The binder covered a stretch of β-strands and adjoining loops on a bacterial DUF1642 domain-containing protein, a surface that mixes aromatic rings with charged side chains.

Target sequence: MDNLVAVNKIDSLVEEKVELLINNQKVVAFNASPQELEIGEEYKAEIDIFTNDFLEITEQKNEQIKRIEHLNNFSYMLLGELLEDNVLDVGFFITSDLLEDYEHLVGHYISFEVDRLQIYCES

Starting minibinder, 86 residues: GVKIENGELWWIDENGEWQLVPPEDVDEESFDLIERLLNEPNHKASGYRDDKGDLVINIIVWDDKGIPLYVFVIKDGKISLQIHRH

Co-folded model of the target and the binder:
């Protein structure tokens, strides 16, 4: 599922490290697009997740929160509603095949940690 | 950047200095795959250290239309291959 993103910053040392603006929130992501992104430009983009370990998904008990929490460098705690078609709504849309085994949690609010967000911008 | 030189894998750090990837973190099958990916015409490769100080090596390969085919990641001596089609 696509998002409308703007590029706010590009790291001077790690060129794949980009800071995006999505719905007025800052999001640090790994740029997996082949083209160079331009600061201040808007893109239609799919946002994926990466983790080296298994996802450790927890259901939100008493709250229905859609938020990302920046932990360090690229890593995030994600809180959101699991939708159909491997989409997580955290206030913007994350699409990942890593969610395919969790169909039983569709319609539930979940939380888990990821090692990074990855962005694929349309050219 | 990432390169292979004299049978060893190297990455360029945040200071622009080439650093050796410890040979014990890369087995022979992984090394052969990395070499093939680095020879793809449409690729990028980079490294960074995570919040624990562990090395993360990335190799992304795209098709001729710019659609990602492979995202190859080495972290903590573990190798993950993410196949992506847009």
């Amino acid at each position: 599922m696509d998002n409308l993103v703007a590029v706010n910053k590009i790291d001077s040392l790690v060129e794949e490290k980009v800071e995006l603006l999505i719905n007025n929130q800052k999001v640090v992501a790994f740029n997996a697009s082949p083209q160079e992104l331009e600061i201040g430009e808007e893109y239609k983009a799919e946002i994926d997740i990466f983790t080296n370990d298994f996802l450790e998904i927890t259901e939100q008990k008493n709250e229905q929160i859609k938020r990302i929490e920046h932990l360090n460098n690229f890593s995030y705690m994600l809180l959101g509603e699991l939708l159909e078609d491997n989409v997580l709504d955290v206030g913007f849309f994350i699409t990942s095949d890593l969610l395919e085994d969790y169909e039983h949690l569709v319609g539930h609010y979940i939380s888990f940690e990821v090692d990074r967000l990855q962005i694929y911008c349309e050219s | 950047g990432v390169k292979i030189e004299n049978g060893e894998l190297w990455w360029i750090d945040e200071n622009g200095e080439w650093q050796l990837v410890p040979p014990e973190d890369v087995d022979e099958e992984s090394f052969d795959l990395i070499e093939r990916l680095l020879n793809e015409p449409n690729h990028k490769a980079s490294g960074y250290r995570d919040d624990k100080g562990d090395l993360v090596i990335n190799i992304i390969v795209w098709d001729d239309k710019g659609i990602p085919l492979y995202v190859f990641v080495i972290k903590d001596g573990k190798i993950s291959l993410q196949i992506h089609r847009h």

The target's strands presented F30, F50, R116, Q118 and Y120, while its loops carried E16, A32, P34 and D53. Every structure and effect on binding described here came from computation, not experiment. Each mutant was built on, and compared with, the best design so far, called the working design. Swaps always refer to binder residues.

## Mutant 1: S46D

S46, on binder strand 4, hydrogen-bonded to target E16. After S46D, the predicted affinity was much lower. The binder could no longer be placed reliably, plausibly because aspartate brought a negative charge up against the glutamate.

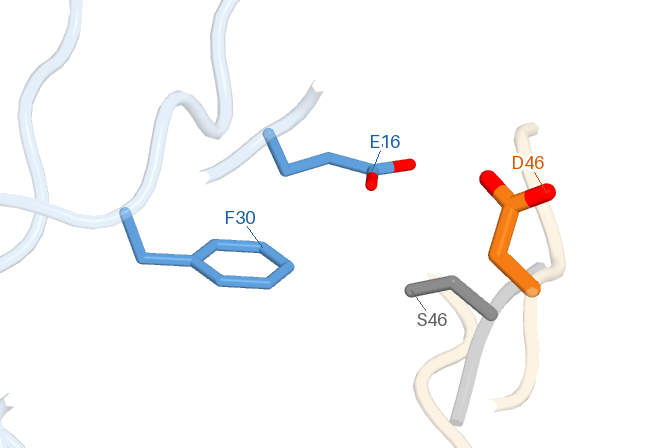
S46D near target E16 and F30, with the old side chain gray, the new one orange and target residues blue. Each close-up shows one of several predicted models, with close polar atoms joined by dashes; some don't hold up in repeat predictions, and the text doesn't count them.

## Mutant 2: V71Y

V71, on strand 6, grazed target R116, Q118 and Y120. The V71Y variant's modelled engagement with the target faded. Tyrosine only brushed Q118, and binder K44 lost its salt bridge to target E15. The ring may have been too bulky here.

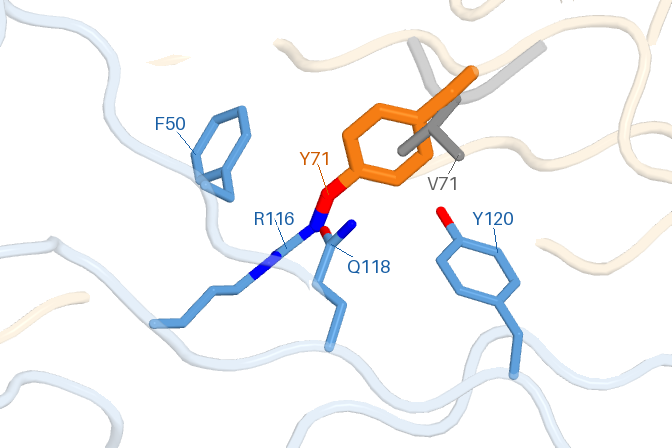
V71Y with target F50, R116, Q118 and Y120.

## Mutant 3: E14W+V56A+W62F

Loop residue E14 rested on target L13. On strand 5, V56 skimmed target R116, while W62 lay against target A32, S33 and P34 and hydrogen-bonded to the A32 backbone. Put simply, E14W+V56A+W62F was predicted to make the binder stick far less tightly. No dependable binding arrangement emerged. Phenylalanine cannot donate tryptophan's hydrogen bond, but any of the swaps could have contributed.

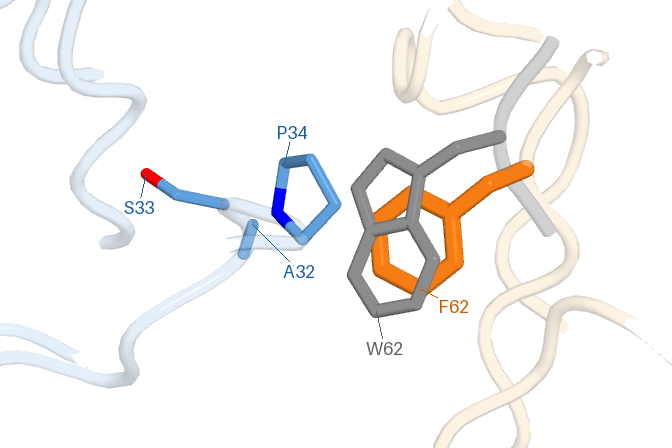
W62F beside target A32, S33 and P34.

## Mutant 4: V71Q

This swap put an amide where V71 lightly touched target R116, Q118 and Y120. The short version for V71Q: worse predicted binding. Glutamine hydrogen-bonded to R116 and Q118, and binder Q82 reached target F50, but binder K44 and K78 lost their salt bridges to target E15 and D53. The local gains apparently did not cover the losses elsewhere.

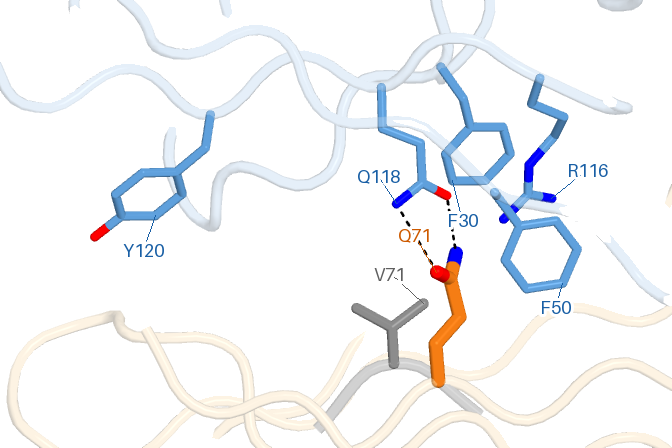
V71Q among target F30, F50, R116, Q118 and Y120.

## Mutant 5: V71E

The same valine, at the edge of target R116, became an acid. Once V71E was introduced, the computed interaction weakened. The binder's placement was uncertain, so no salt bridge to R116 could be assumed. The cost of stripping water from a carboxylate is one possible reason.

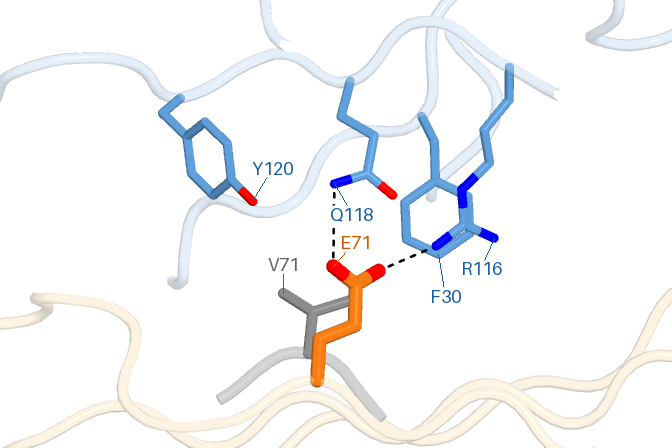
V71E with target F30, R116, Q118 and Y120.

## Mutant 6: S46R

Here S46, the partner of target E16, became long and positive. The predicted outcome of S46R for engagement was a loss. Yet arginine formed salt bridges with target E15 and E16 and leaned on V14, while binder V71 and Q82 met target F50. These gains did not explain the result; taken with S46D, it suggested a preference for a small, neutral residue.

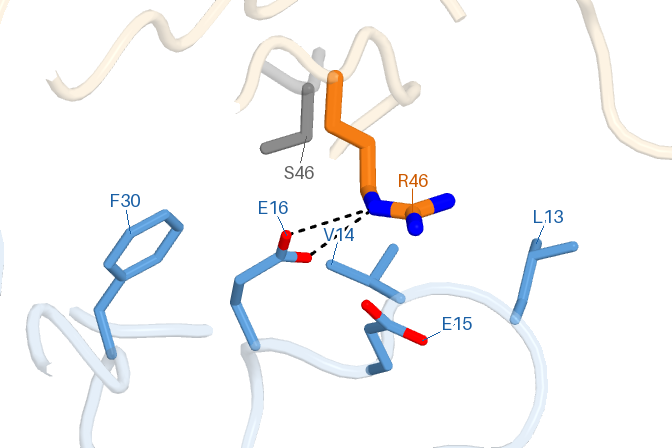
S46R near target L13, V14, E15, E16 and F30.

## Mutant 7: F31W

F31, in binder helix 1, had no lasting contact with the target. After F31W, the predicted affinity was higher, and this mutant became the working design. Tryptophan also stayed off the interface, and binder Q82 lost its hydrogen bond to target D48, so the contacts left the gain unexplained.

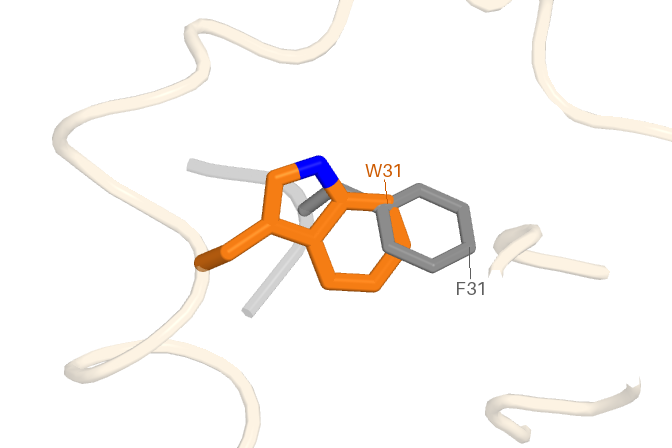
F31W, with no target residue close enough to draw.

## Mutant 8: P68L

P68, on strand 6, sat against target Y120. The P68L variant's modelled engagement intensified greatly, and the swap was carried forward. Leucine itself made no stable contact, but the binder shifted. Its K44 now lay against target P34 and hydrogen-bonded to that backbone, while its D50 approached the like-charged target D115. Binder Y48 released target V14, and binder W62 released target A32. Because proline constrains the backbone and lacks an amide hydrogen, replacing it may have let the strand settle into a better overall fit.

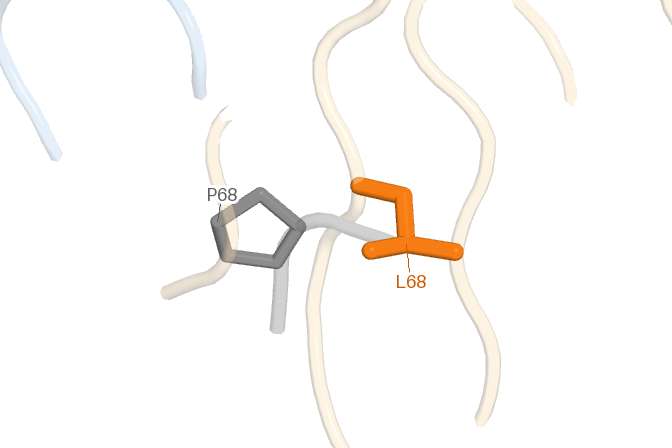
P68L, with the old binder laid onto the new pose and no target residue near enough to draw.

## Mutant 9: L69F

L69, on strand 6, brushed target F30, A32, R116, Q118 and Y120. Put simply, L69F made the modelled binder stick much less tightly. Phenylalanine pressed against all but Y120, while binder K44 and I60 lost their packing against target P34 and F30, respectively. The larger ring may have wedged neighboring contacts apart.

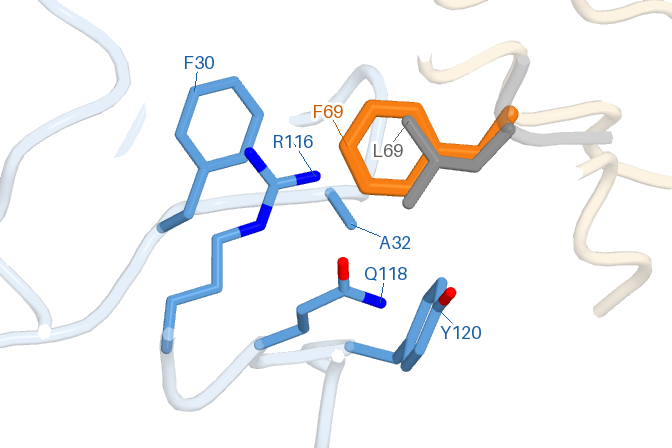
L69F among target F30, A32, R116, Q118 and Y120.

## Mutant 10: E14S

In the working design, loop residue E14 only grazed target L13. The short version for E14S: essentially no predicted change, so it was not kept. Serine grazed L13 too, suggesting that little depended on this contact.

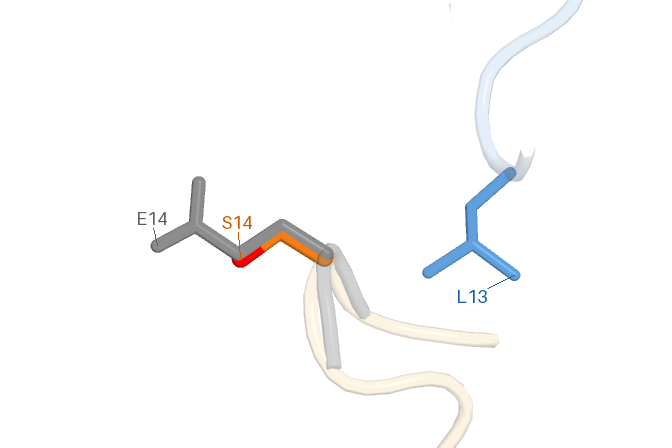
E14S beside target L13.

## Mutant 11: D63N

D63, on strand 5, had no regular partner on the target. Once D63N was introduced, the computed interaction persisted about as before, and the working design stood. Asparagine found no partner either, so the charge seemed dispensable.

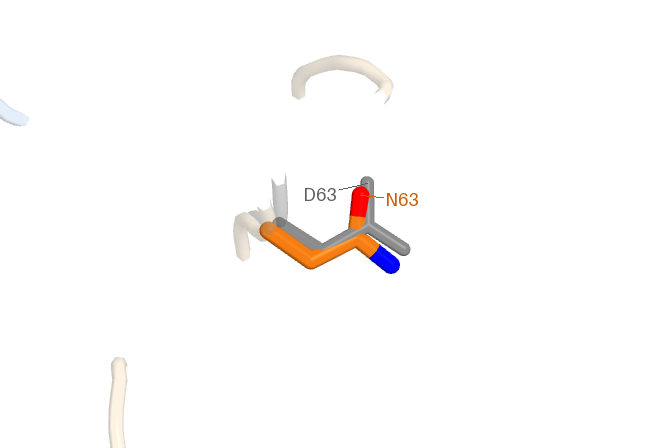
D63N, with no target residue within drawing range.

## Mutant 12: L81N

L81, on strand 7, made no sustained target contact. The expected outcome of L81N for engagement was no real change, and the swap was left behind. Asparagine likewise stayed clear of the target. Binder D50 no longer sat close to target D115, without evident benefit.

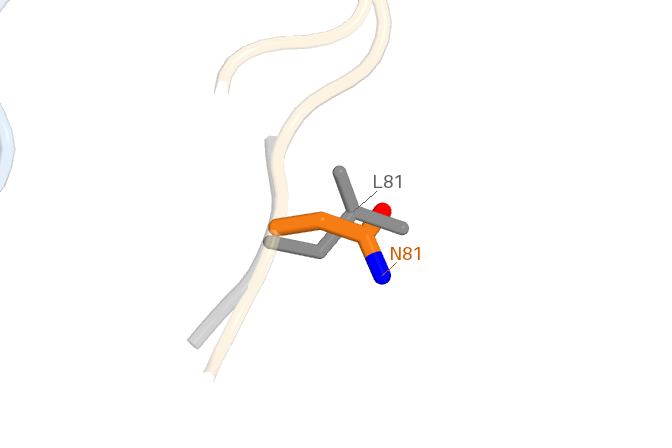
L81N, too far from the target for its residues to be drawn.

## Mutant 13: I12L

I12, on strand 2, lay outside the interface. After I12L, the predicted affinity was about the same, leaving the working design unchanged. Leucine also made no lasting contact, as might be expected of so conservative a swap.

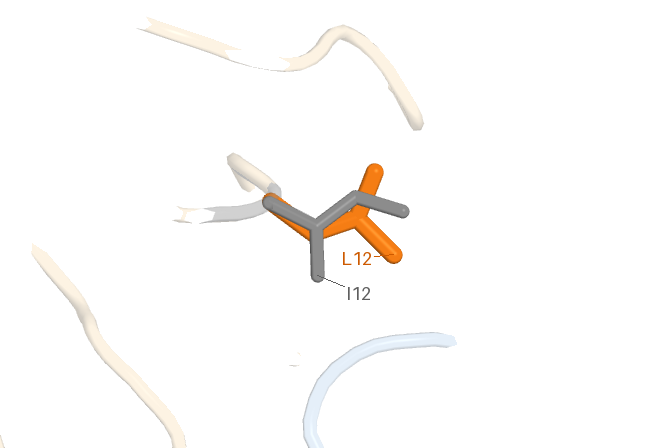
I12L, with no target residue near enough to show.

## Mutant 14: D51L+I60N+H86V

Loop residue D51 touched target N72 and hydrogen-bonded to S75. I60, on strand 5, covered target F30 and A32, and H86, on strand 7, hydrogen-bonded to target E46 and rested on Y120. The D51L+I60N+H86V variant's modelled engagement faded sharply.

Leucine met target L71, N72 and S75, asparagine bonded to the A32 backbone, and valine met A32, S33 and Y120. Binder L69 gained packing, but K44 and I67 lost some. Giving up two hydrogen bonds and a hydrophobic contact may have been costly, though no single swap could be blamed.

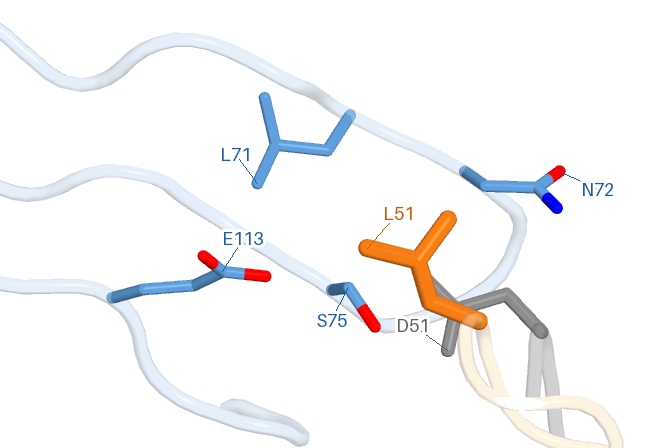
D51L with target L71, N72, S75 and E113.

## Mutant 15: E14S+G47A+V71I

E14 skimmed target L13, G47 on strand 4 skimmed target V14, and V71 by now sat against target F50. Put simply, E14S+G47A+V71I was predicted to make the binder stick more tightly, and all three swaps entered the working design.

Each new residue kept its predecessor's contact. Binder K75 gained a salt bridge to target D53, while binder I60 and I67 left target F30 and S33. Since E14S alone had been neutral, the gain probably involved the others: alanine might steady the strand, and isoleucine might fit F50 more snugly.

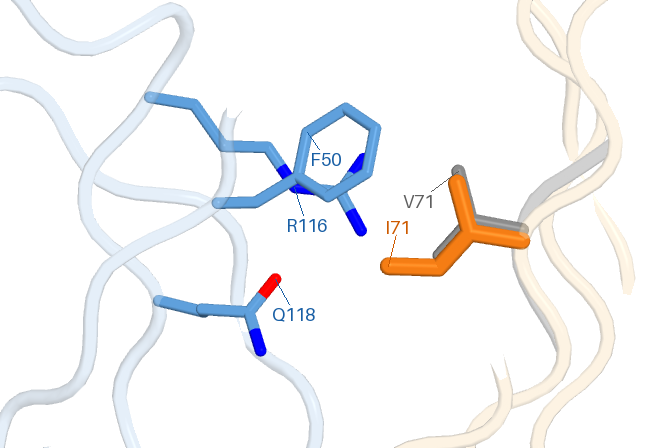
V71I near target F50, R116 and Q118.

## Mutant 16: Y48L+V73I+Q82K

Y48, on strand 4, lay against target F30 and F74 and hydrogen-bonded to R116. V73, on strand 6, touched target N52, and Q82, on strand 7, met target F50 and bonded to the T51 backbone. The short version for Y48L+V73I+Q82K: much worse predicted binding. Isoleucine added contact with F50 and lysine with N52, but leucine retained only F74. Losing tyrosine's ring and hydroxyl was a plausible cause, although it was not tested alone.

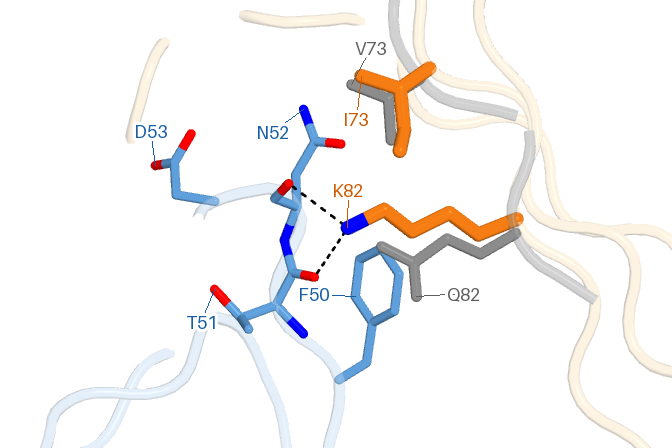
Q82K and V73I with target F50, T51, N52 and D53.

## Mutant 17: I60V+H84L+H86I

I60 rested on target A32. On strand 7, H84 touched target F50 and hydrogen-bonded to Q118, while H86 lay against target E46 and Y120. Once I60V+H84L+H86I was introduced, the computed interaction weakened. Valine and leucine made only glancing contacts, and isoleucine met A32 and Y120. Binder V73 gained target F50, but binder I67 lost Y120. Together, the swaps seemed to loosen the packing while sacrificing a hydrogen bond.

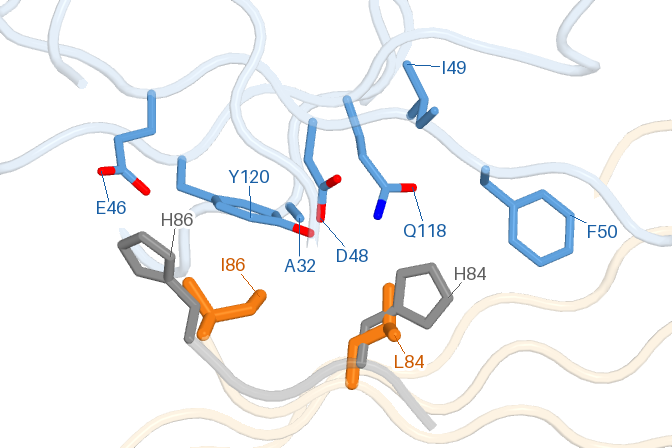
H84L and H86I among target A32, E46, D48, I49, F50, Q118 and Y120.

## Mutant 18: R49Y

R49, on strand 4, just reached target N73. The predicted outcome of R49Y for engagement was no appreciable change, and it was not kept. Tyrosine touched N73 just as lightly, suggesting a peripheral position.

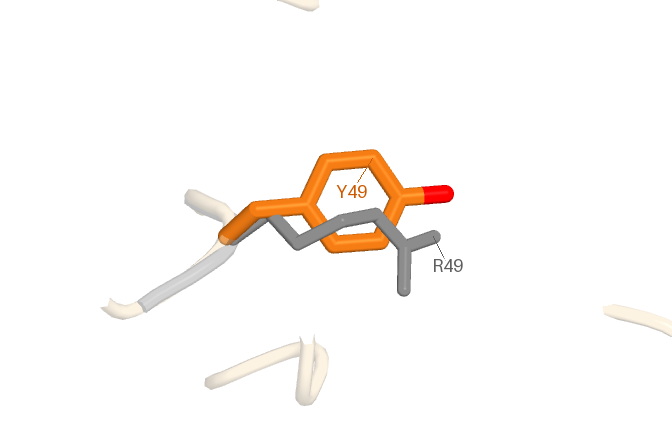
R49Y, with no target residue close enough to draw.

## What this target wants from a binder

The best design overall was mutant 15, carrying E14S+F31W+G47A+P68L+V71I. It had a confidently modelled interface and far better predicted binding than the start.

Final sequence: GVKIENGELWWIDSNGEWQLVPPEDVDEESWDLIERLLNEPNHKASAYRDDKGDLVINIIVWDDKGILLYIFVIKDGKISLQIHRH

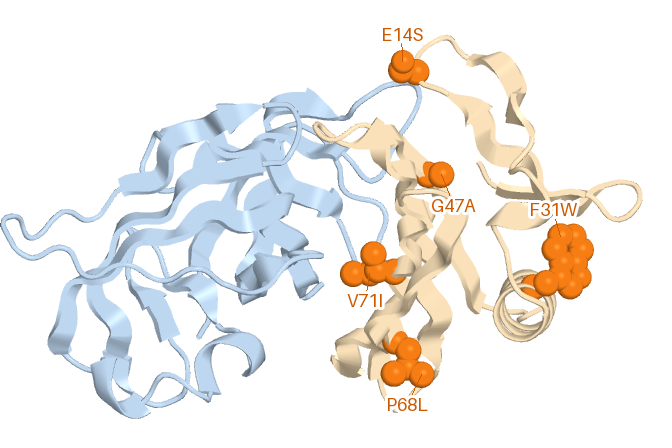
The final complex, with the target pale blue, the binder pale orange and side chains that differ from the start as orange spheres.

The predictions favored a binder sheet that covered the target's aromatic residues while supplying polar partners nearby. Tyrosine at binder position 48 spanned target F30, F74 and R116, assisted by binder N58. An aliphatic residue at 71, glutamine at 82 and histidine at 84 gathered around target F50. Binder I60, W62 and K44 held the target's A32–P34 loop, and binder I67 and H86 covered Y120. Around these, a small, neutral serine at 46 suited target E16, binder D51 bonded to target S75, and lysines at 52 and 75 paired with target D53. Several of these roles rested only on contacts or combined swaps.

The predictions also favored leucine over proline at 68 and tryptophan at 31, although neither held a target contact. They disfavored either charge at 46, phenylalanine at 69, and tyrosine, glutamine or glutamate at 71, along with the combinations that replaced Y48, I60, W62 or the two histidines. Extra contacts at one residue were a poor guide unless the rest of the interface was also considered.